The surface that the binder covered lay mainly toward the C-terminal end of the target, an HTH LytTR-type domain-containing protein, where helices and a strand displayed hydrophobic side chains alongside acidic ones. The binder, a 90-residue minibinder, met it with its second and fourth helices.

Target sequence: MKIRFEEKQDIPENDPCVVIQAKHLSDQAREVMDYLEQFSTVNQVVIPIKTDDHLIMVKIDDIILAEIDKNQLTIYTTDKTFTVRDTLTNFQHRINRRNFLQISRHAVMNIDHLESLSDSFSGNMMAKLTRGVKSSVSRKYVKSLMDYLGV

Starting binder: GFIVDFRAFLKSPFFKGFSSLRGKMALLIFFVKRFKPKAVKSSERAREIRRELEKLVKEAEKDPNERIKLELQKKLRELRRVIKEDEAKQ

Backbone model:
């Protein structure tokens, strides 16, 4: 197997592309793909999100917020917004990252996308996230935010 | 086809740690503004820590960095401890 690095100016910084070139999708090529997928799972960079039509690979770092309404999970990312059939608990378990914290009964926030947190008139708080995404933070979940900070 | 680029992969944020300065700073600033000692029940030590936190928050809002984040965390933890001690002396 030959390995080379190629610079491409149109690829975003810190978002490298992996391309496997072979005459056929051989067993060896599949083993390399499986290794890369297994590597990603152990130190998971992306997760598969199954929509009605197709499977989308989403970078975990690009996920801003996930909100549940009944059995529909809306996932806000830096590029697009997806709606899938899932539970909030299952989604959070699949991500398995400490920076994804539940902020209400219906929302999980990626702390890395938090820009500000403020009080609101309802006694809840308002999280302002990247791309103008906003979500209410219930007082019940304040302790978990403080525990995340180690204070 | 796929192009395998192990050098770029090894240099990715994946290997450099996963701490977010922005998100943690936003939480710290919010909690510092929320934790105010009561004047009647608070010690001079609690009020002193509070003043130090207010100065650090102003610095953080102008030039956020990892050093200020760590100082905010340390002092906010200390303030919570001192407030609990002050309240226990009632």
């Amino acid at each position: 197997m030959k390995i080379r690095f190629e610079e491409k100016q149109d690829i975003p910084e810190n978002d490298p592309c992996v391309v496997i070139q072979a005459k056929h999708l051989s067993d060896q090529a599949r083993e390399v793909m499986d290794y890369l997928e297994q590597f990603s799972t152990v130190n998971q960079v992306v997760i598969p999100i199954k929509t009605d039509d197709h499977l989308i690979m989403v970078k975990i770092d690009d996920i801003i917020l996930a909100e549940i309404d009944k059995n529909q999970l809306t996932i806000y990312t830096t590029d697009k917004t997806f709606t899938v059939r899932d539970t909030l608990t299952n989604f959070q378990h699949r991500i398995n990252r400490r920076n994804f914290l539940q902020i209400s009964r219906h929302a999980v926030m990626n702390i890395d996308h938090l820009e500000s947190l403020s009080d609101s008139f309802s006694g809840n708080m308002m999280a302002k996230l990247t791309r103008g995404v906003k979500s209410s933070v219930s007082r019940k979940y304040v302790k978990s935010l403080m525990d995340y900070l180690g204070v | 086809g796929f192009i395998v680029d192990f050098r770029a992969f090894l240099k990715s944020p994946f290997f450099k740690g996963f701490s977010s300065l922005r998100g943690k700073m936003a939480l710290l600033i919010f909690f510092v503004k929320r934790f105010k000692p009561k004047a009647v029940k608070s010690s001079e030590r609690a009020r002193e820590i509070r003043r130090e936190l207010e100065k650090l928050v102003k610095e953080a809002e102008k030039d956020p960095n990892e050093r200020i984040k760590l100082e905010l965390q340390k002092k906010l933890r200390e303030l919570r401890r001192v407030i609990k001690e002050d309240e226990a002396k009632q």

All structures and binding outcomes here were computed, not measured. Each variant was compared with the parent sequence, the best design up to that point, and its substitutions were carried forward only if it became the new parent.

## Ser20Asn

What the Ser20Asn variant did to predicted binding, relative to the parent sequence, was reduce it. Ser20, in helix 2, had hydrogen-bonded to target Asp112, whereas the longer asparagine only grazed it. The binder shifted, and its Arg22 lost a hydrogen bond to the Asp112 backbone, so two polar anchors went together.

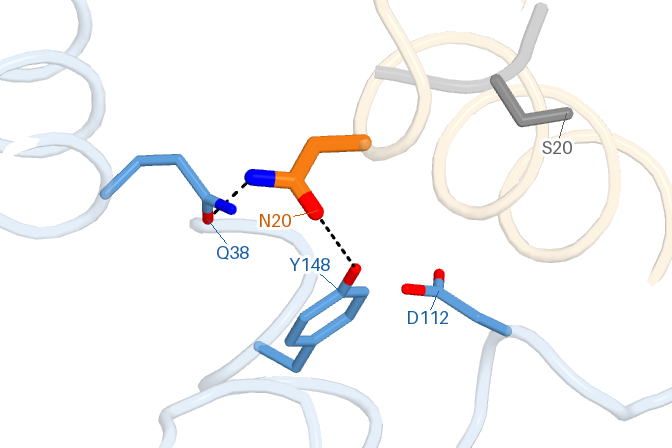
Ser20Asn near target Gln38, Asp112 and Tyr148, with the old side chain gray, the new one orange and target residues blue. Dashes in these pictures mark polar contacts in a single prediction; a bond that most other predictions lack is treated as absent in the text.

## Leu27Phe

The short version for Leu27Phe: much worse predicted binding. Leu27, in helix 2, had nestled against target Ile111, Leu114 and Leu149. With phenylalanine, no reliable complex could be modelled. The ring was hydrophobic too, but probably too bulky and rigid for that space.

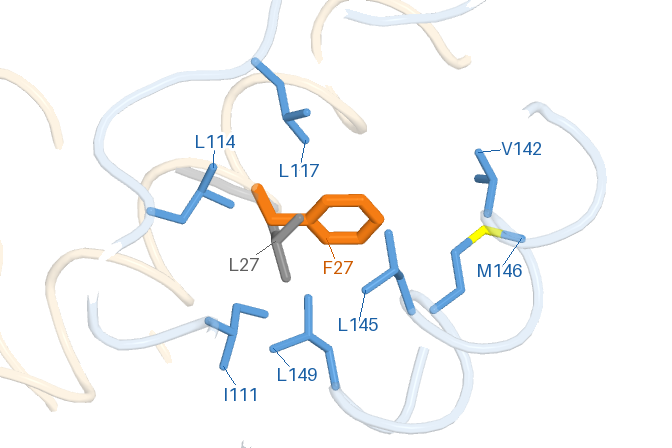
Leu27Phe with target Ile111, Leu114 and Leu149.

## Ala26Gln + Leu27Phe

With Ala26Gln + Leu27Phe, recognition of the target was predicted to deteriorate sharply. Binder Ala26 had rested on target Leu114, beside the Leu27 contacts, and again no dependable arrangement emerged. Since Leu27Phe alone had done the same, the glutamine's own effect remained unknown.

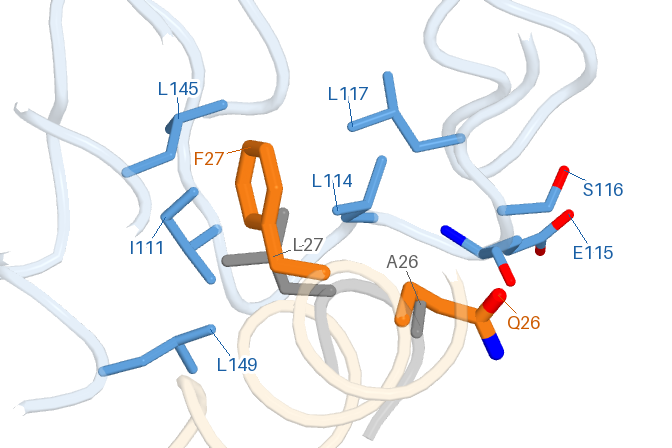
Ala26Gln + Leu27Phe, overlaid on the earlier pose, with target Ile111, Leu114 and Leu149.

## Ala8Ile + Phe30Thr

The takeaway for Ala8Ile + Phe30Thr: predicted binding deteriorated greatly. Phe30, in helix 2, had covered target Leu117, Ser118 and Met125. Threonine reached only Leu117, adding a hydrogen bond to its backbone. The binder moved, and Ile8 in helix 1 formed a new backbone hydrogen bond with target Val18. Neither bond apparently made up for the ring's broad coverage.

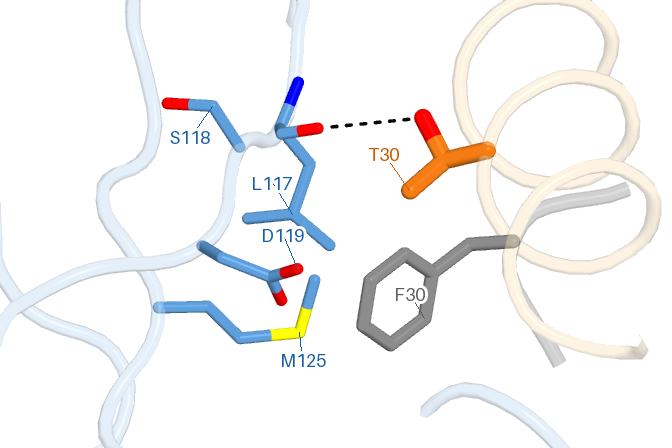
Phe30Thr with target Leu117, Ser118, Asp119 and Met125.

## Phe14Trp + Phe30Ala

Introduced into the parent sequence, Phe14Trp + Phe30Ala produced a loss in predicted binding. Alanine at binder position 30 kept only target Leu117. In the shifted complex, Trp14 gained a contact with target Phe39, and binder Arg34 reached target Met125. Losing the ring at 30 was again a plausible cause, though it was not tested alone.

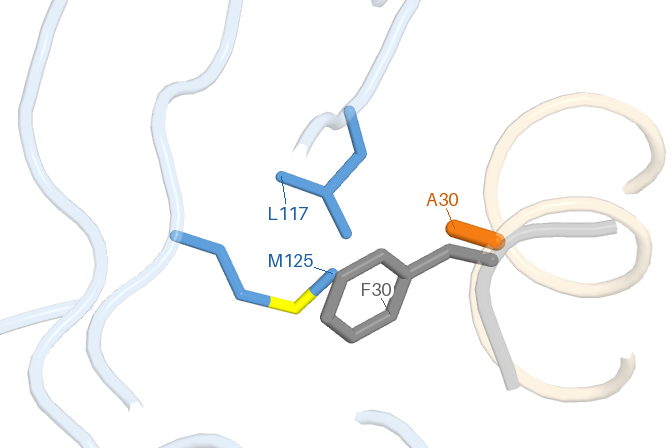
Phe30Ala with target Leu117 and Met125, the old binder overlaid on the new pose.

## Phe14Asn + Leu27Val

What Phe14Asn + Leu27Val did to predicted binding was weaken it. Neither residue at binder position 14 held a steady contact. Val27 kept target Ile111 and Leu149 but exchanged Leu114 for Leu117 and Leu145. The binder repositioned, pairing its N-terminal backbone with the target's strand while its Ala26 left Leu114. Shorter, β-branched valine may have seated helix 2 less well.

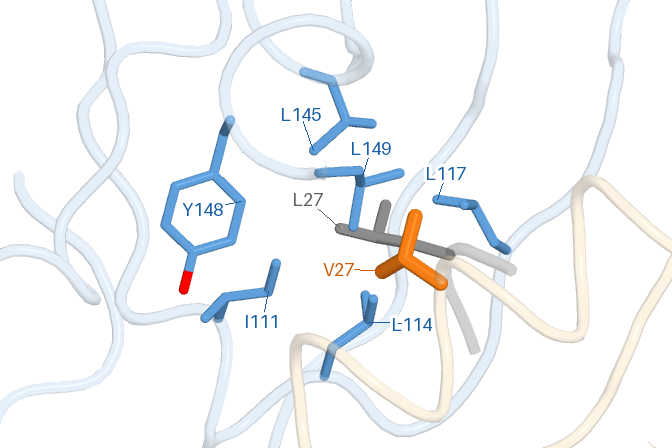
Leu27Val with target Ile111, Leu114, Leu117, Leu145 and Leu149.

## Phe2Tyr

In short, Phe2Tyr meant worse modelled binding. Phe2, in the binder's N-terminal loop, had no lasting target contact, while tyrosine lay against target Leu25 in an altered pose. The contacts did not explain the loss.

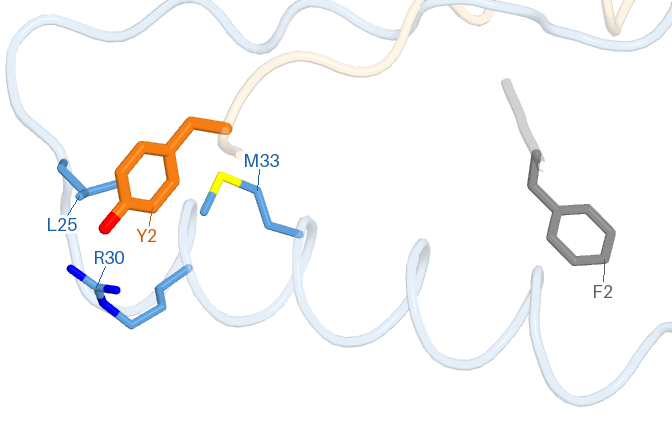
Phe2Tyr with target Leu25, Arg30 and Met33, the old binder overlaid on the new pose.

## Lys24Asn

With Lys24Asn, recognition of the target was expected to improve. Lys24, in helix 2, had leaned on target Tyr148 and Leu149. Asparagine both touched Tyr148 and hydrogen-bonded to it, and binder Leu27 now reached that ring too. A compact amide seemed to suit this edge of the hydrophobic patch better than a long, charged chain. This variant became the parent sequence.

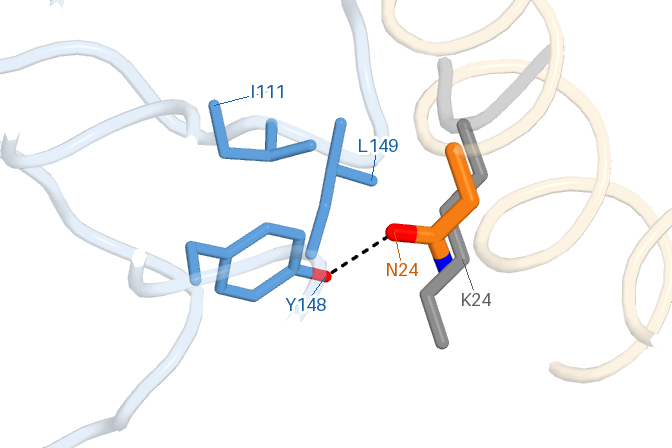
Lys24Asn with target Ile111, Tyr148 and Leu149.

## Ser20Arg + Phe30Tyr

The takeaway for Ser20Arg + Phe30Tyr: predicted binding improved. Binder Ser20 by now only brushed target Asp112, whereas arginine formed a salt bridge with it and contacted target Asn99. Tyr30 preserved the ring's contacts, and added a hydrogen bond to target Asp119. The pose adjusted, and both residues plausibly suited their acidic partners, although their contributions could not be separated. Both entered the parent sequence.

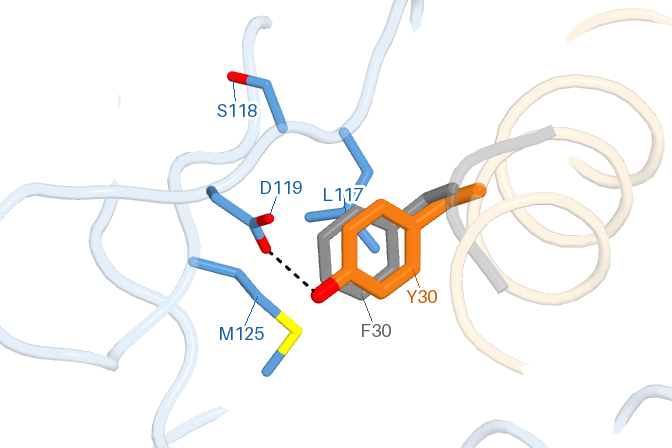
Phe30Tyr with target Leu117, Ser118, Asp119 and Met125.

## Arg20Tyr + Arg22Val

Placed in the parent sequence, Arg20Tyr + Arg22Val produced a drop in predicted binding. Uncharged Tyr20 could not keep the salt bridge to target Asp112, and Val22 lost the hydrogen bond to that residue's backbone. Both helix 2 links to Asp112 were thus broken, which probably accounted for the drop.

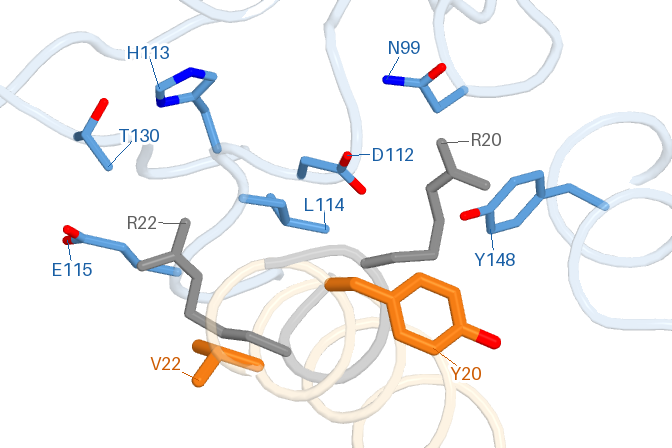
Arg20Tyr + Arg22Val with target Asn99, Asp112, Leu114 and Tyr148.

## Lys16Tyr + Arg22His

What Lys16Tyr + Arg22His did to predicted binding was lower it. Binder Lys16 had formed a salt bridge with target Asp61, which tyrosine merely rested against. His22 lost the bond to the target's Asp112 backbone and scarcely reached Leu114. Either lost polar link could have been responsible.

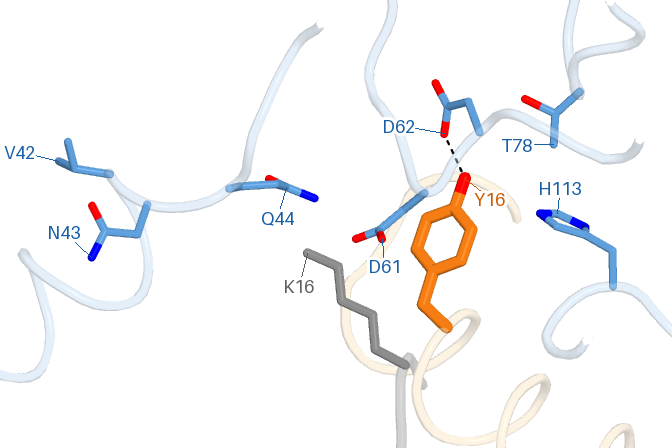
Lys16Tyr with target Asp61, Asp62 and His113.

## Arg20Gln + Gln73Trp

The short version for Arg20Gln + Gln73Trp: binding was predicted to weaken. Gln20 still touched target Asp112 but had no charge for a salt bridge. In helix 4, Trp73 kept glutamine's hydrogen bond to the target's Leu149 backbone but lost Val151. The binder shifted and its Arg22 also released Asp112, suggesting that this anchor had loosened again.

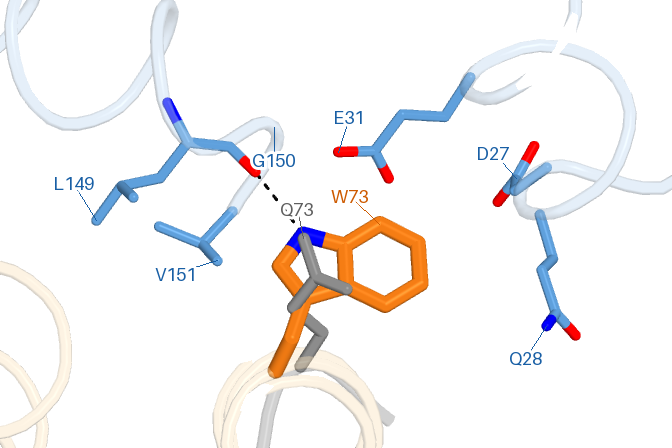
Gln73Trp with target Asp27, Leu149 and Val151, the old binder overlaid on the new pose.

## Ser12Tyr + Gly23Asp

With Ser12Tyr + Gly23Asp, recognition was predicted to deteriorate severely. Binder Ser12, in a loop, had skimmed target Phe39, and Gly23, in helix 2, had skimmed target Ile111 and Leu114. Neither replacement held a contact, and the displaced binder lost packing on Asp112. A carboxylate facing hydrophobic residues near an aspartate was a plausible cause, but the tyrosine could not be excluded.

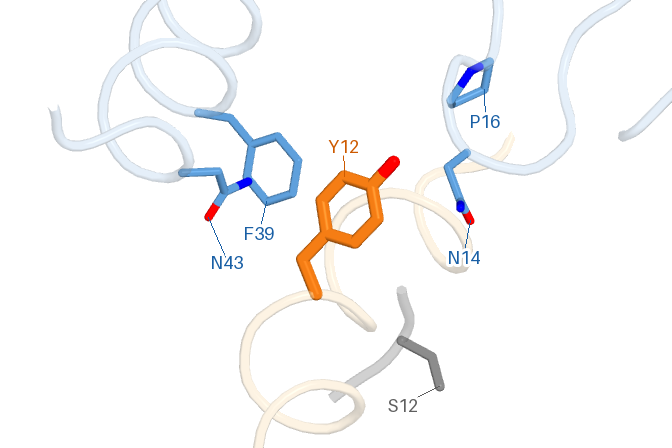
Ser12Tyr with target Pro16, Phe39 and Asn43, the old binder overlaid on the new pose.

## Ala26Phe

The takeaway for Ala26Phe: predicted binding fell steeply. Binder Ala26 had fitted against target Leu114, which the much larger phenylalanine hardly touched. The pose changed, breaking the salt bridge from binder Lys16 to target Asp61 and pulling binder Tyr30 off target Ser118. The helix apparently lay too close here to accommodate a ring.

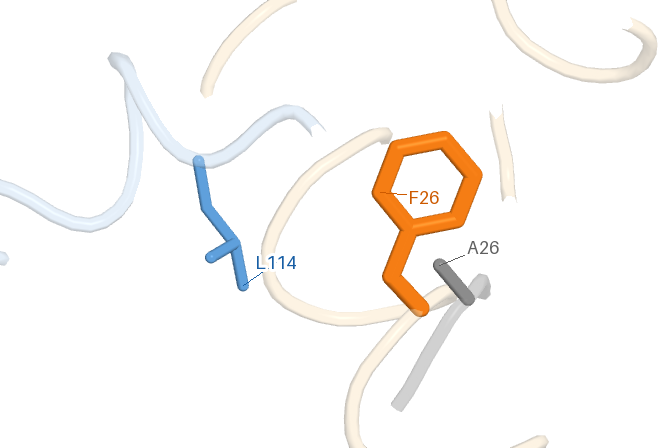
Ala26Phe with target Leu114, the old binder overlaid on the new pose.

## Asn24Val + Gln73Met

Introduced into the parent sequence, Asn24Val + Gln73Met produced a loss in expected binding. Val24 retained target Leu149 but lost Tyr148, as did binder Leu27. Met73 kept target Val151 without bonding to the Leu149 backbone. Each nonpolar replacement had removed a hydrogen bond, and the remaining packing seemingly could not compensate.

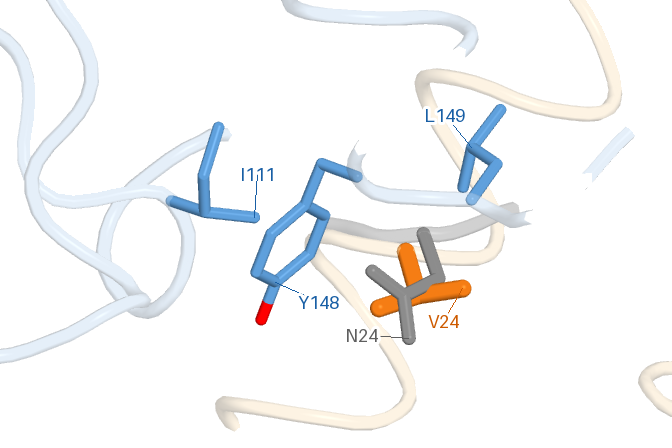
Asn24Val with target Ile111, Tyr148 and Leu149.

## Phe31Trp

What Phe31Trp did to predicted binding was reduce it drastically. Phe31, in helix 2, had sat among target Val142, Leu145, Met146 and Leu149. Tryptophan gained Met125 but lost both leucines, and the binder moved. The larger indole probably could not settle into the same hollow.

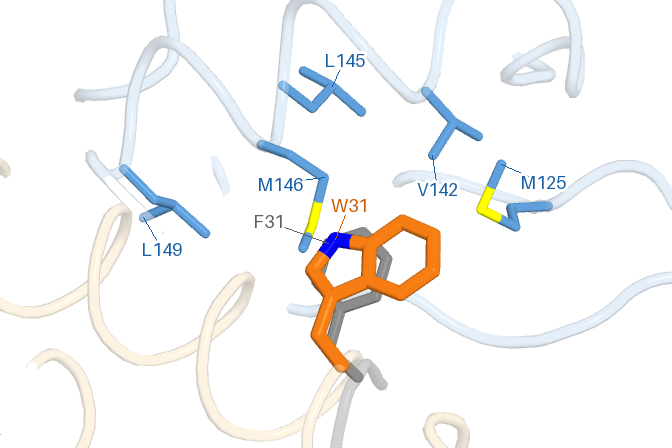
Phe31Trp with target Met125, Val142, Leu145, Met146 and Leu149.

## Arg20Glu + Arg80Val

In brief, Arg20Glu + Arg80Val meant worse computed binding. Glu20 replaced the salt bridge with a negative charge that was presumably repelled by target Asp112. In helix 4, Arg80 had lain along target Met146 and Val151 and hydrogen-bonded to the Val151 backbone, whereas valine barely reached either. The shifted binder also lost the bond from its Asn24 to target Tyr148.

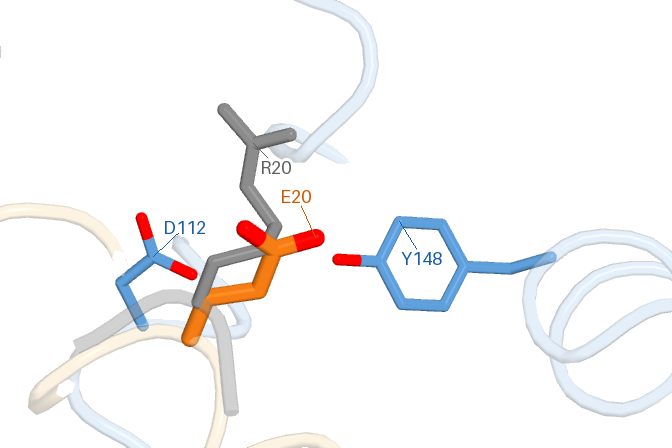
Arg20Glu with target Asp112 and Tyr148.

## Leu10Phe + Gln73Arg

With Leu10Phe + Gln73Arg, recognition was predicted to improve. Arg73 kept the hydrogen bond to the target's Leu149 backbone and added a salt bridge to target Asp27. Binder Arg77 also paired with Asp27, and binder Arg20 with target Glu37. Position 10, in helix 1, had no steady contact before or after, so the added charge was the likelier cause, though an indirect role for phenylalanine remained possible. Both substitutions were kept.

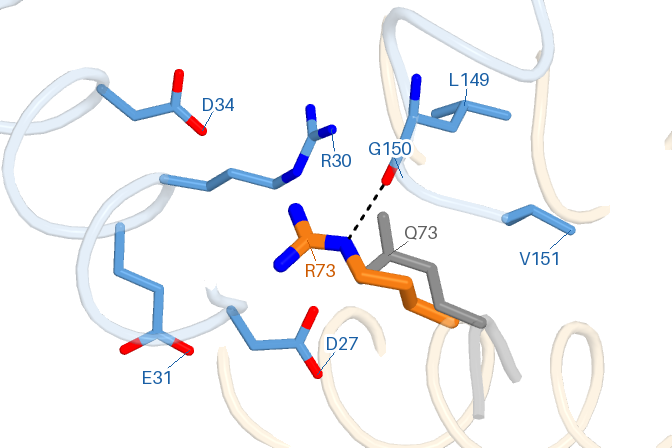
Gln73Arg with target Asp27, Glu31 and Leu149.

## The resulting design

The best design overall carried Leu10Phe + Ser20Arg + Lys24Asn + Phe30Tyr + Gln73Arg. It was predicted to bind far better than the starting binder, with a confidently modelled interface.

Final binder: GFIVDFRAFFKSPFFKGFSRLRGNMALLIYFVKRFKPKAVKSSERAREIRRELEKLVKEAEKDPNERIKLELRKKLRELRRVIKEDEAKQ

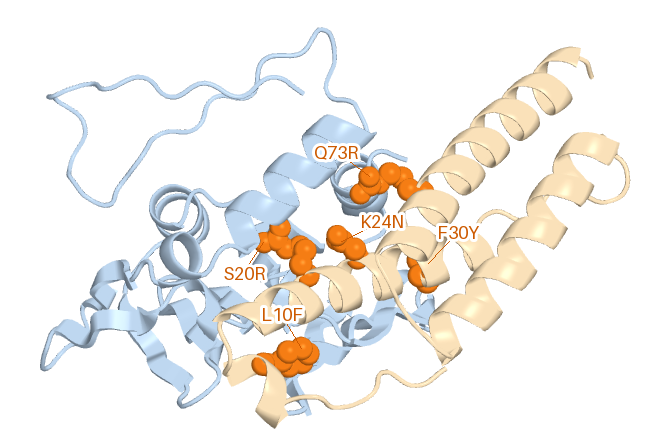
The final complex, with the target pale blue, the binder pale orange and side chains that differ from the start as orange spheres.

The predictions favored a closely fitted hydrophobic center on binder helix 2: small alanine at 26 against target Leu114, leucine at 27 among Ile111, Leu114 and Leu149, and phenylalanine at 31 against the target helix from Val142 to Leu149. Enlarging any of these three alone was heavily penalized. Binder position 30 did best with an aromatic ring over target Leu117 and Met125, with tyrosine also bonding to Asp119.

Around that center, the predictions favored hydrogen bonds and positive charge. Binder Asn24 bonded to target Tyr148, Arg20 and Arg22 held target Asp112, and Arg73, Arg77 and Arg80 gripped the target's C-terminal backbone, the first two also pairing with its Asp27. The changes to avoid, judged mostly from paired substitutions, were small side chains at binder position 30, acidic ones at 20 or 23, and replacements that gave up these salt bridges and hydrogen bonds.